# Mutating a helical minibinder against a DUF4183 protein

An isoleucine on a strand near the target's N-terminus distinguishes this site, offering both a hydrophobic side chain for packing and a backbone open to hydrogen bonding. The target is a DUF4183 domain-containing protein from Paenibacillus, possibly represented here by a single domain, and the binder is a helical protein of 90 residues.

Target sequence: MVIPDITVTPTQNRYFYAPESDLDLTESAAIPAGLFTNDAGDPVTEFSGFGSDGFNNLYINGILQPGNLYLASPSQLFFPPQNSTIYAGTPIVLETIQLTANVVV

Starting binder: MSEEELERDEREVIELVRLAAKYAIQIQRNSGEKAREAAKKLQKVLNEINRIAKKRGKPPFYFDESEYSSKDFLKEFILALRRFLRRFFS

Predicted complex (target, then binder):
Amino acid sequence: MVIPDITVTPTQNRYFYAPESDLDLTESAAIPAGLFTNDAGDPVTEFSGFGSDGFNNLYINGILQPGNLYLASPSQLFFPPQNSTIYAGTPIVLETIQLTANVVV
Amino acid sequence: MSEEELERDEREVIELVRLAAKYAIQIQRNSGEKAREAAKKLQKVLNEINRIAKKRGKPPFYFDESEYSSKDFLKEFILALRRFLRRFFS
């Protein structure tokens, strides 16, 4: 007798960028996805792994950011106006995680 | 009841359980309106699962309402789905 089982599989993507000049967030800022590279070091055109089944984390200089300080979308990483500057050379890492449920028969 | 009807019910339950897990993930990973929307979809799926379970003379799916707000919600919900599958296919 075969009883079906359920699995939940994460799919992770990581995207890397370091600004060439200071990024002033006072009036907001947007960084297009096309400026990032993936784990293989390849340029990307869009971030993947978005949707209701997923979430993302943002690290600036290795420090995890509260989710209300940014908005990630497939086309860009957006920072609402805030009193902060991301200095040139600061590593920015966006991580997307999507969870997929499957039933195995 | 025919063998064809049984197979159809079994395939339908498998897909409904997959959808229930999908909407549970959405509840866990979202807040506000998106989480409420997912919860409405989950309830519809659970109603249909329970309609089929009753039709087949099997125990219904059950999940404690207090666990919906738990940080362990998704884990406990998946375990509840596994318990339902064991009972339905036994």

All structures and effects on binding are computed, not measured. Each candidate is built from and compared with the current lead, initially the starting binder. Residues belong to the binder unless assigned to the target.

## Val17Ile + Phe89Asn

Val17Ile + Phe89Asn has a strongly negative predicted effect. In the current lead, Val17 on helix 1 rests against target Ile6, while Phe89 on helix 3 covers target Ile3 and Pro4. The candidate cannot be placed reliably. Crowding by isoleucine or loss of the aromatic ring could be responsible.

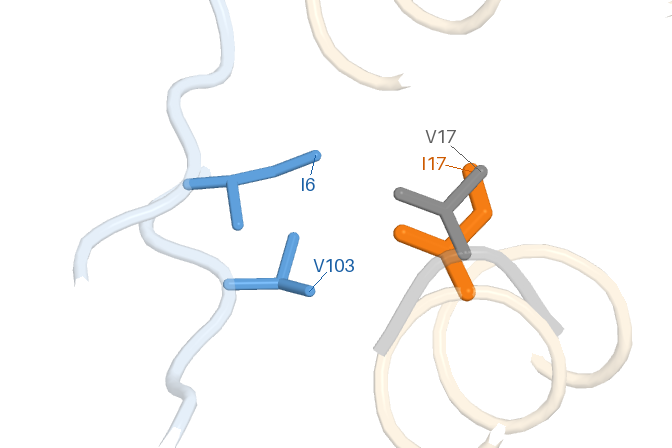
Val17Ile near target Ile6 and Val103, with the old side chain gray, the new one orange and target residues blue. Here and below, any dashes link polar atoms that lie close in one sampled model; the text follows the consensus of the predictions, so the two can differ.

## Ile78His

For Ile78His, the predicted effect is negative. Ile78 on helix 3 meets target Ile6 and Val8, an aliphatic patch that probably suits a polar imidazole less well. The candidate's own binding geometry is uncertain.

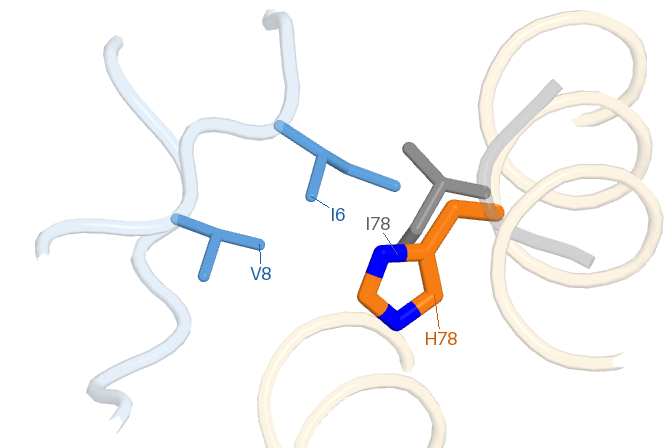
Ile78His beside target Ile6 and Val8.

## Arg82Val

Arg82Val produces a large negative effect in the prediction. Arg82 on helix 3 forms a salt bridge with target Asp5 and a hydrogen bond to the backbone of target Ile6. A valine side chain can do neither, which may explain why no dependable arrangement emerges.

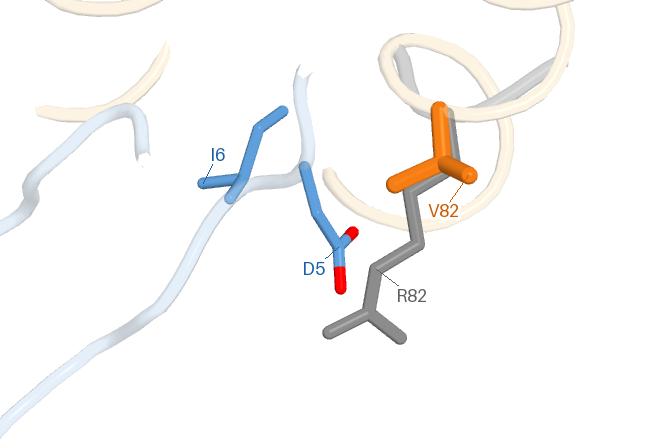
Arg82Val, superimposed on the earlier design's pose, with target Asp5 and Ile6.

## Ile14Phe + Arg18Val

The predicted effect of Ile14Phe + Arg18Val is strongly negative. Both original helix 1 residues touch target Val103, and Ile14 also reaches target Pro4 and Val105. A bulky ring beside a shortened, β-branched residue may fit poorly, but the modelled complex is too uncertain to tell.

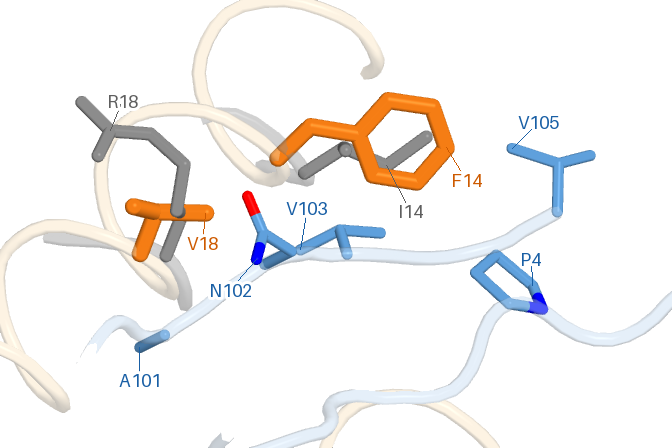
Ile14Phe + Arg18Val near target Pro4, Val103 and Val105.

## Ile78Tyr + Arg82Gln

Ile78Tyr + Arg82Gln is sharply negative in the prediction. It puts a large ring where isoleucine meets target Ile6 and Val8, and removes the charge paired with target Asp5. With no reliable placement, the two contributions remain unresolved.

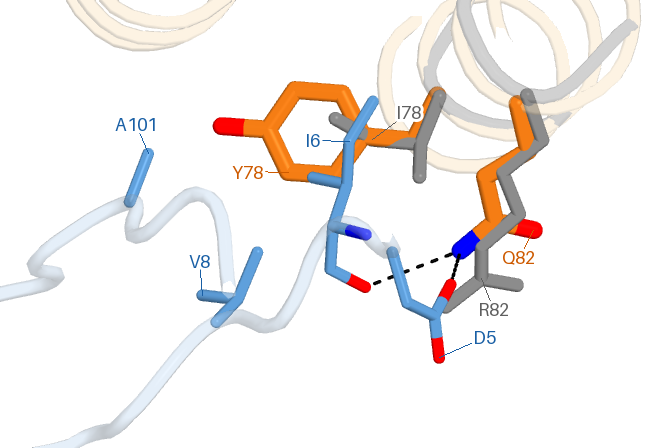
Ile78Tyr + Arg82Gln with target Asp5, Ile6 and Val8.

## Gln26Met + Leu85Tyr + Arg86Phe

A large negative effect is predicted for Gln26Met + Leu85Tyr + Arg86Phe. Gln26 on helix 1 lies against target Ser52 and Asp53. On helix 3, Leu85 contacts target Pro4 and Ile6, and Arg86 contacts target Ile3. The new rings might crowd that segment, and methionine offers the polar loop little, though the new contacts cannot be established.

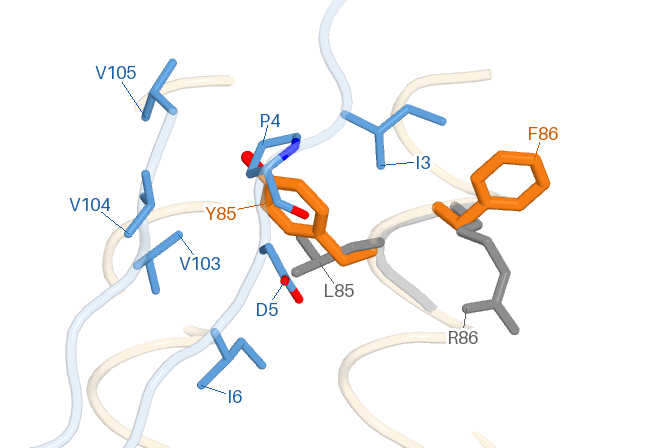
Leu85Tyr + Arg86Phe, overlaid on the earlier design's pose, near target Ile3, Pro4 and Ile6.

## Arg18Leu + Gln26Arg + Ile78Pro

With Arg18Leu + Gln26Arg + Ile78Pro, the predicted effect is strongly negative. The original residues contact the target at Val103, the Ser52 loop and the Ile6 strand, respectively, and the candidate finds no convincing orientation. Proline, lacking a backbone amide hydrogen, could distort helix 3, but its effect is not isolated.

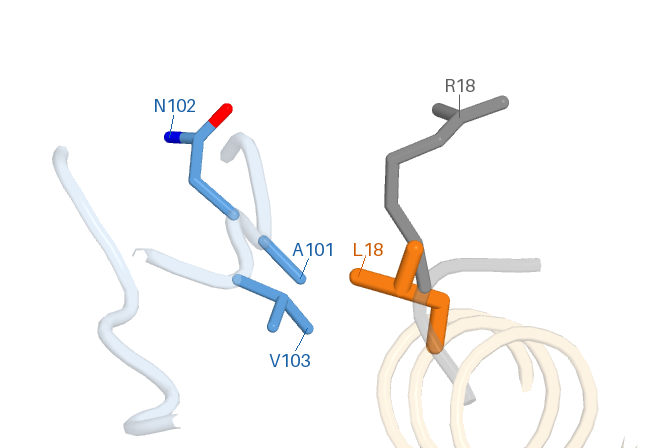
Arg18Leu beside target Ala101, Asn102 and Val103.

## Lys22Gln

Lys22Gln has a positive predicted effect, and the candidate becomes the current lead. Lys22 on helix 1 only grazes target Ala101. Glutamine instead lies against target Asp53, hydrogen-bonding to it and to the backbone of target Leu99 and Ala101. Its amide, both donor and acceptor, plausibly helps by linking loop and strand. Elsewhere, Val17 gains contact with target Val103, while Ile78 loses target Val8.

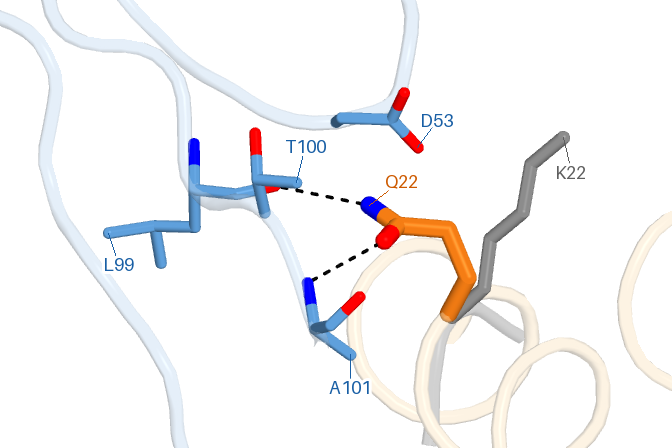
Lys22Gln among target Asp53, Leu99 and Ala101.

## Ile14Phe + Arg82Asn

For Ile14Phe + Arg82Asn, the computed effect is large and negative. Phe14 retains contact with target Pro4 and Val103. Asn82 keeps the backbone bond to target Ile6 but no longer engages target Asp5, which pairs with Arg86 instead. Val17 parts from target Val103 and Leu81 from target Ile6, suggesting disturbed packing, although Ile78 regains target Val8.

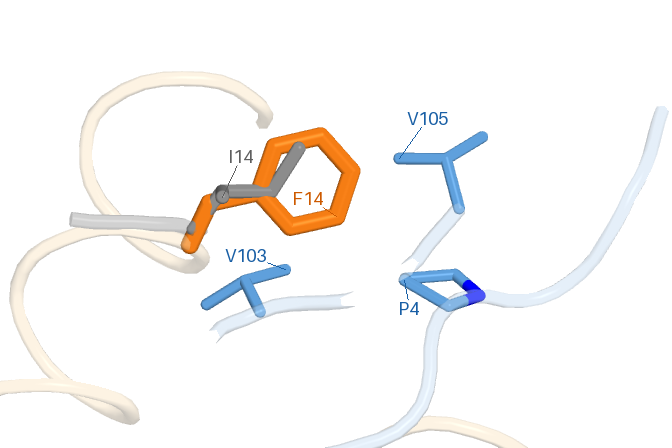
Ile14Phe with target Pro4, Val103 and Val105.

## Gln22Lys + Asn30Ser + Leu81Met

Gln22Lys + Asn30Ser + Leu81Met gives a negative predicted effect. Restoring lysine removes the hydrogen bonds of Gln22. In the loop after helix 1, Ser30 loses the bond from asparagine to the backbone of target Ser52, and Met81 on helix 3 merely brushes target Ile6, where leucine sat closely. The earlier single mutation suggests that the reversion contributes.

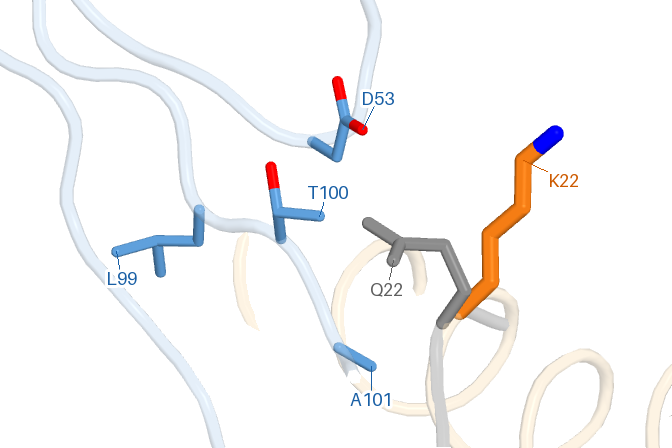
Gln22Lys near target Asp53, Leu99 and Ala101.

## Arg29Asn + Leu79Lys

The predicted effect of Arg29Asn + Leu79Lys is positive, and both mutations are carried forward. Loop residue Arg29 lies against target Phe55 and Leu99, whereas asparagine contacts target Gly54 and Phe55 and hydrogen-bonds to the backbone of target Asp53. A short amide may fit this loop better. Position 79 on helix 3 makes no persistent target contact either way, but could act indirectly.

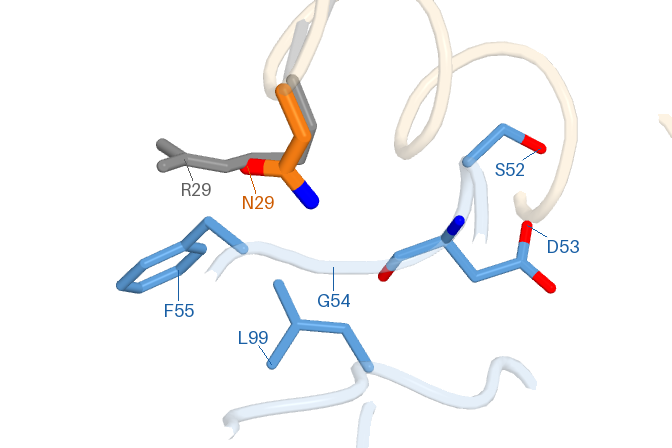
Arg29Asn beside target Asp53, Gly54 and Phe55.

## Gln22Asn + Leu85Met + Phe89Leu

Gln22Asn + Leu85Met + Phe89Leu carries a strongly negative predicted effect. One methylene shorter, Asn22 keeps the backbone bond to target Ala101 but loses target Asp53 and Leu99, apparently for lack of reach. Leu89 retains target Pro4 but loses target Met1. Met85 adds target Asp5 and Val103 to its contacts, so broader contact at one position need not signal a better design.

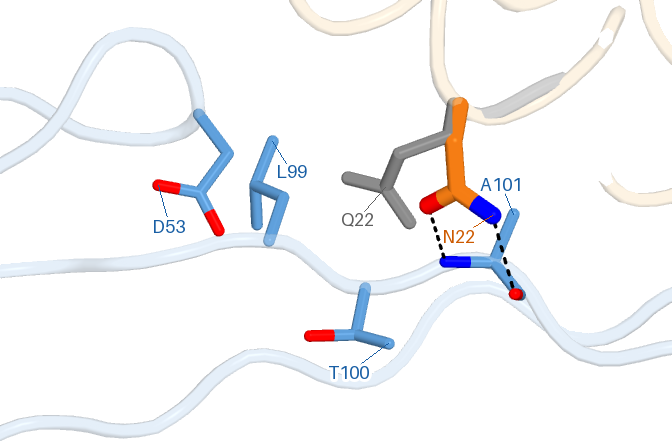
Gln22Asn with target Asp53, Leu99 and Ala101.

## Ile14Leu + Gln26Arg + Ala35Arg

Ile14Leu + Gln26Arg + Ala35Arg is positive in the prediction and becomes the current lead. Arg26 turns a hydrogen bond with target Asp53 into a salt bridge, although Asn29 loses its bond to that residue's backbone. Leu14 preserves contact with target Pro4 and Val103, and position 35 on helix 2 remains without lasting target contact. Charge pairing is a plausible explanation, but no candidate tests it alone.

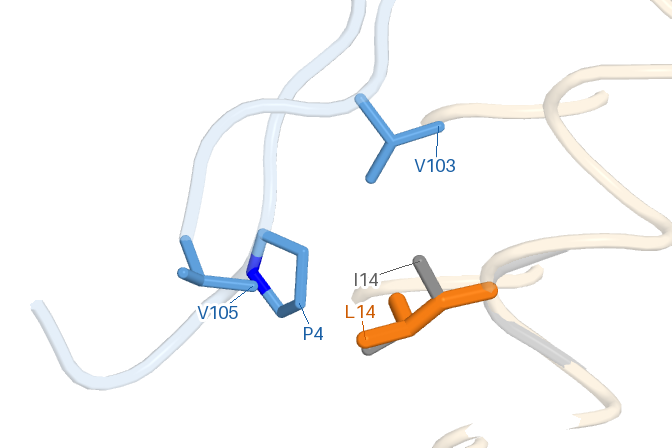
Ile14Leu near target Pro4, Val103 and Val105.

## Leu14Met + Asn30Asp + Arg82Gln

A strongly negative effect is computed for Leu14Met + Asn30Asp + Arg82Gln. Met14 extends to target Val105, and Gln82 bonds to the backbone of target Pro4 and Ile6 without engaging target Asp5. Asp30 loses the backbone bond to target Ser52, while Gln22 loses its bond to target Asp53. Aspartate, normally unable to donate a side-chain hydrogen bond, may be ill suited to this acidic loop.

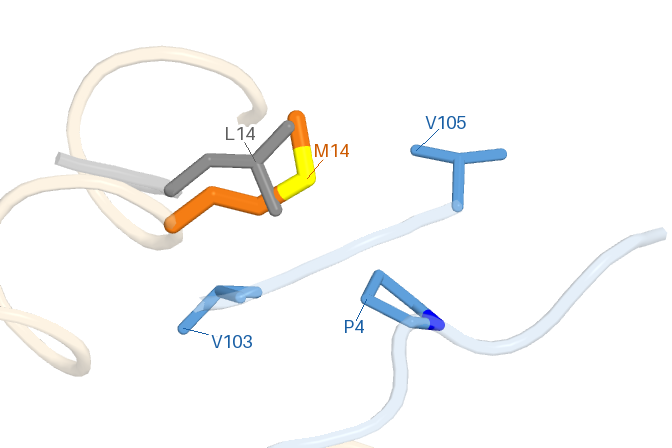
Leu14Met beside target Pro4, Val103 and Val105.

## Val17Leu + Ser69Pro + Asp72Ser

Val17Leu + Ser69Pro + Asp72Ser has an essentially neutral predicted effect and is not retained. Leu17 keeps target Ile6 but loses target Val103. Positions 69, in a loop, and 72, on helix 3, have no stable target contact before or after. Gains elsewhere, including Arg18 against target Ala101 and Asn102, may offset losses such as those of Ile78 and Leu85 against target Ile6.

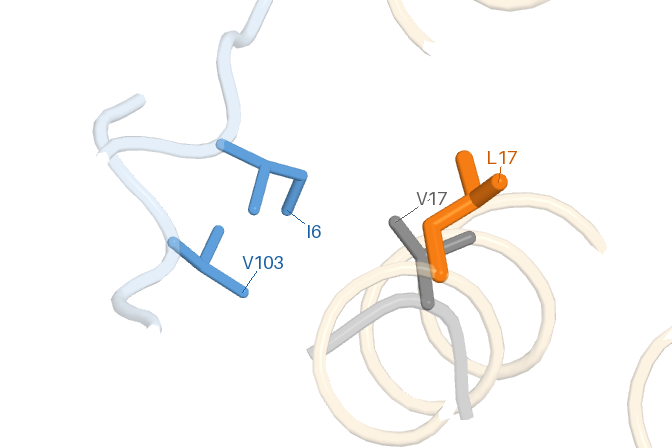
Val17Leu with target Ile6 and Val103.

## Arg82Gln

For Arg82Gln alone, the predicted effect is roughly neutral, so the current lead keeps arginine. A hydrogen bond to target Asp5 replaces the salt bridge and the backbone bond to target Ile6. Set beside the valine result, this suggests that polar contact matters more than charge. The earlier losses involving Arg82Gln therefore probably depend on its accompanying mutations or sequence background.

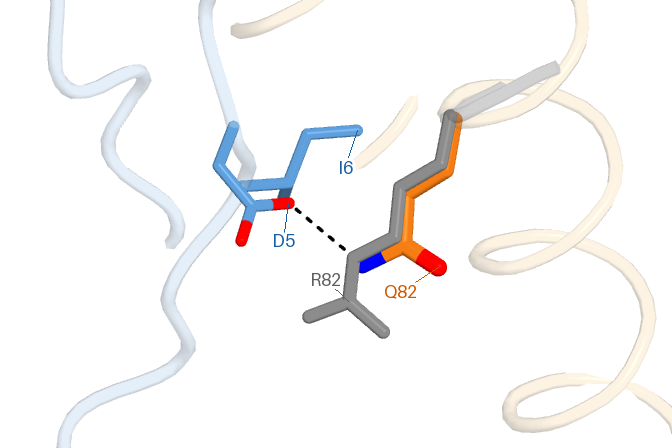
Arg82Gln beside target Asp5 and Ile6.

## Ile14Leu + Lys22Gln + Gln26Arg + Arg29Asn + Ala35Arg + Leu79Lys

The best design overall combines these mutations. Their predicted effect relative to the start is strongly positive, and the interface is modelled with confidence.

Final binder: MSEEELERDEREVLELVRLAAQYAIRIQNNSGEKRREAAKKLQKVLNEINRIAKKRGKPPFYFDESEYSSKDFLKEFIKALRRFLRRFFS

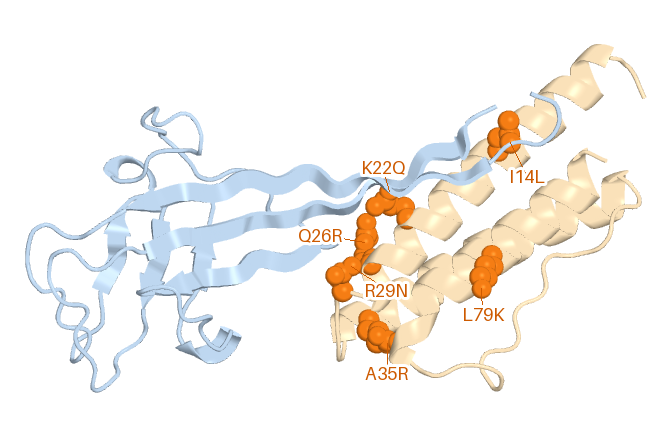
The final complex, with the target pale blue, the binder pale orange and side chains that differ from the start as orange spheres.

The predictions favor a hydrophobic face over target Pro4, Ile6, Val8 and Val103, formed by aliphatic residues at binder positions 14, 17, 25, 78, 81 and 85, together with Phe89. Around target Ser52 and Asp53 they favor polar partners. Gln22 has the clearest support, while Arg26 and Asn29 improve the design only as parts of combinations, and Asn30 retains a backbone hydrogen bond. Position 82 appears to need a long hydrogen-bond donor, arginine or glutamine, that can reach target Asp5.

The predictions argue against lysine at 22, histidine at 78 and valine at 82. More tentatively, because the evidence comes from combined mutations, they disfavor aromatic rings at 14 and 85, tyrosine or proline at 78, a shorter amide at 22, an acid at 30 and loss of the ring at 89.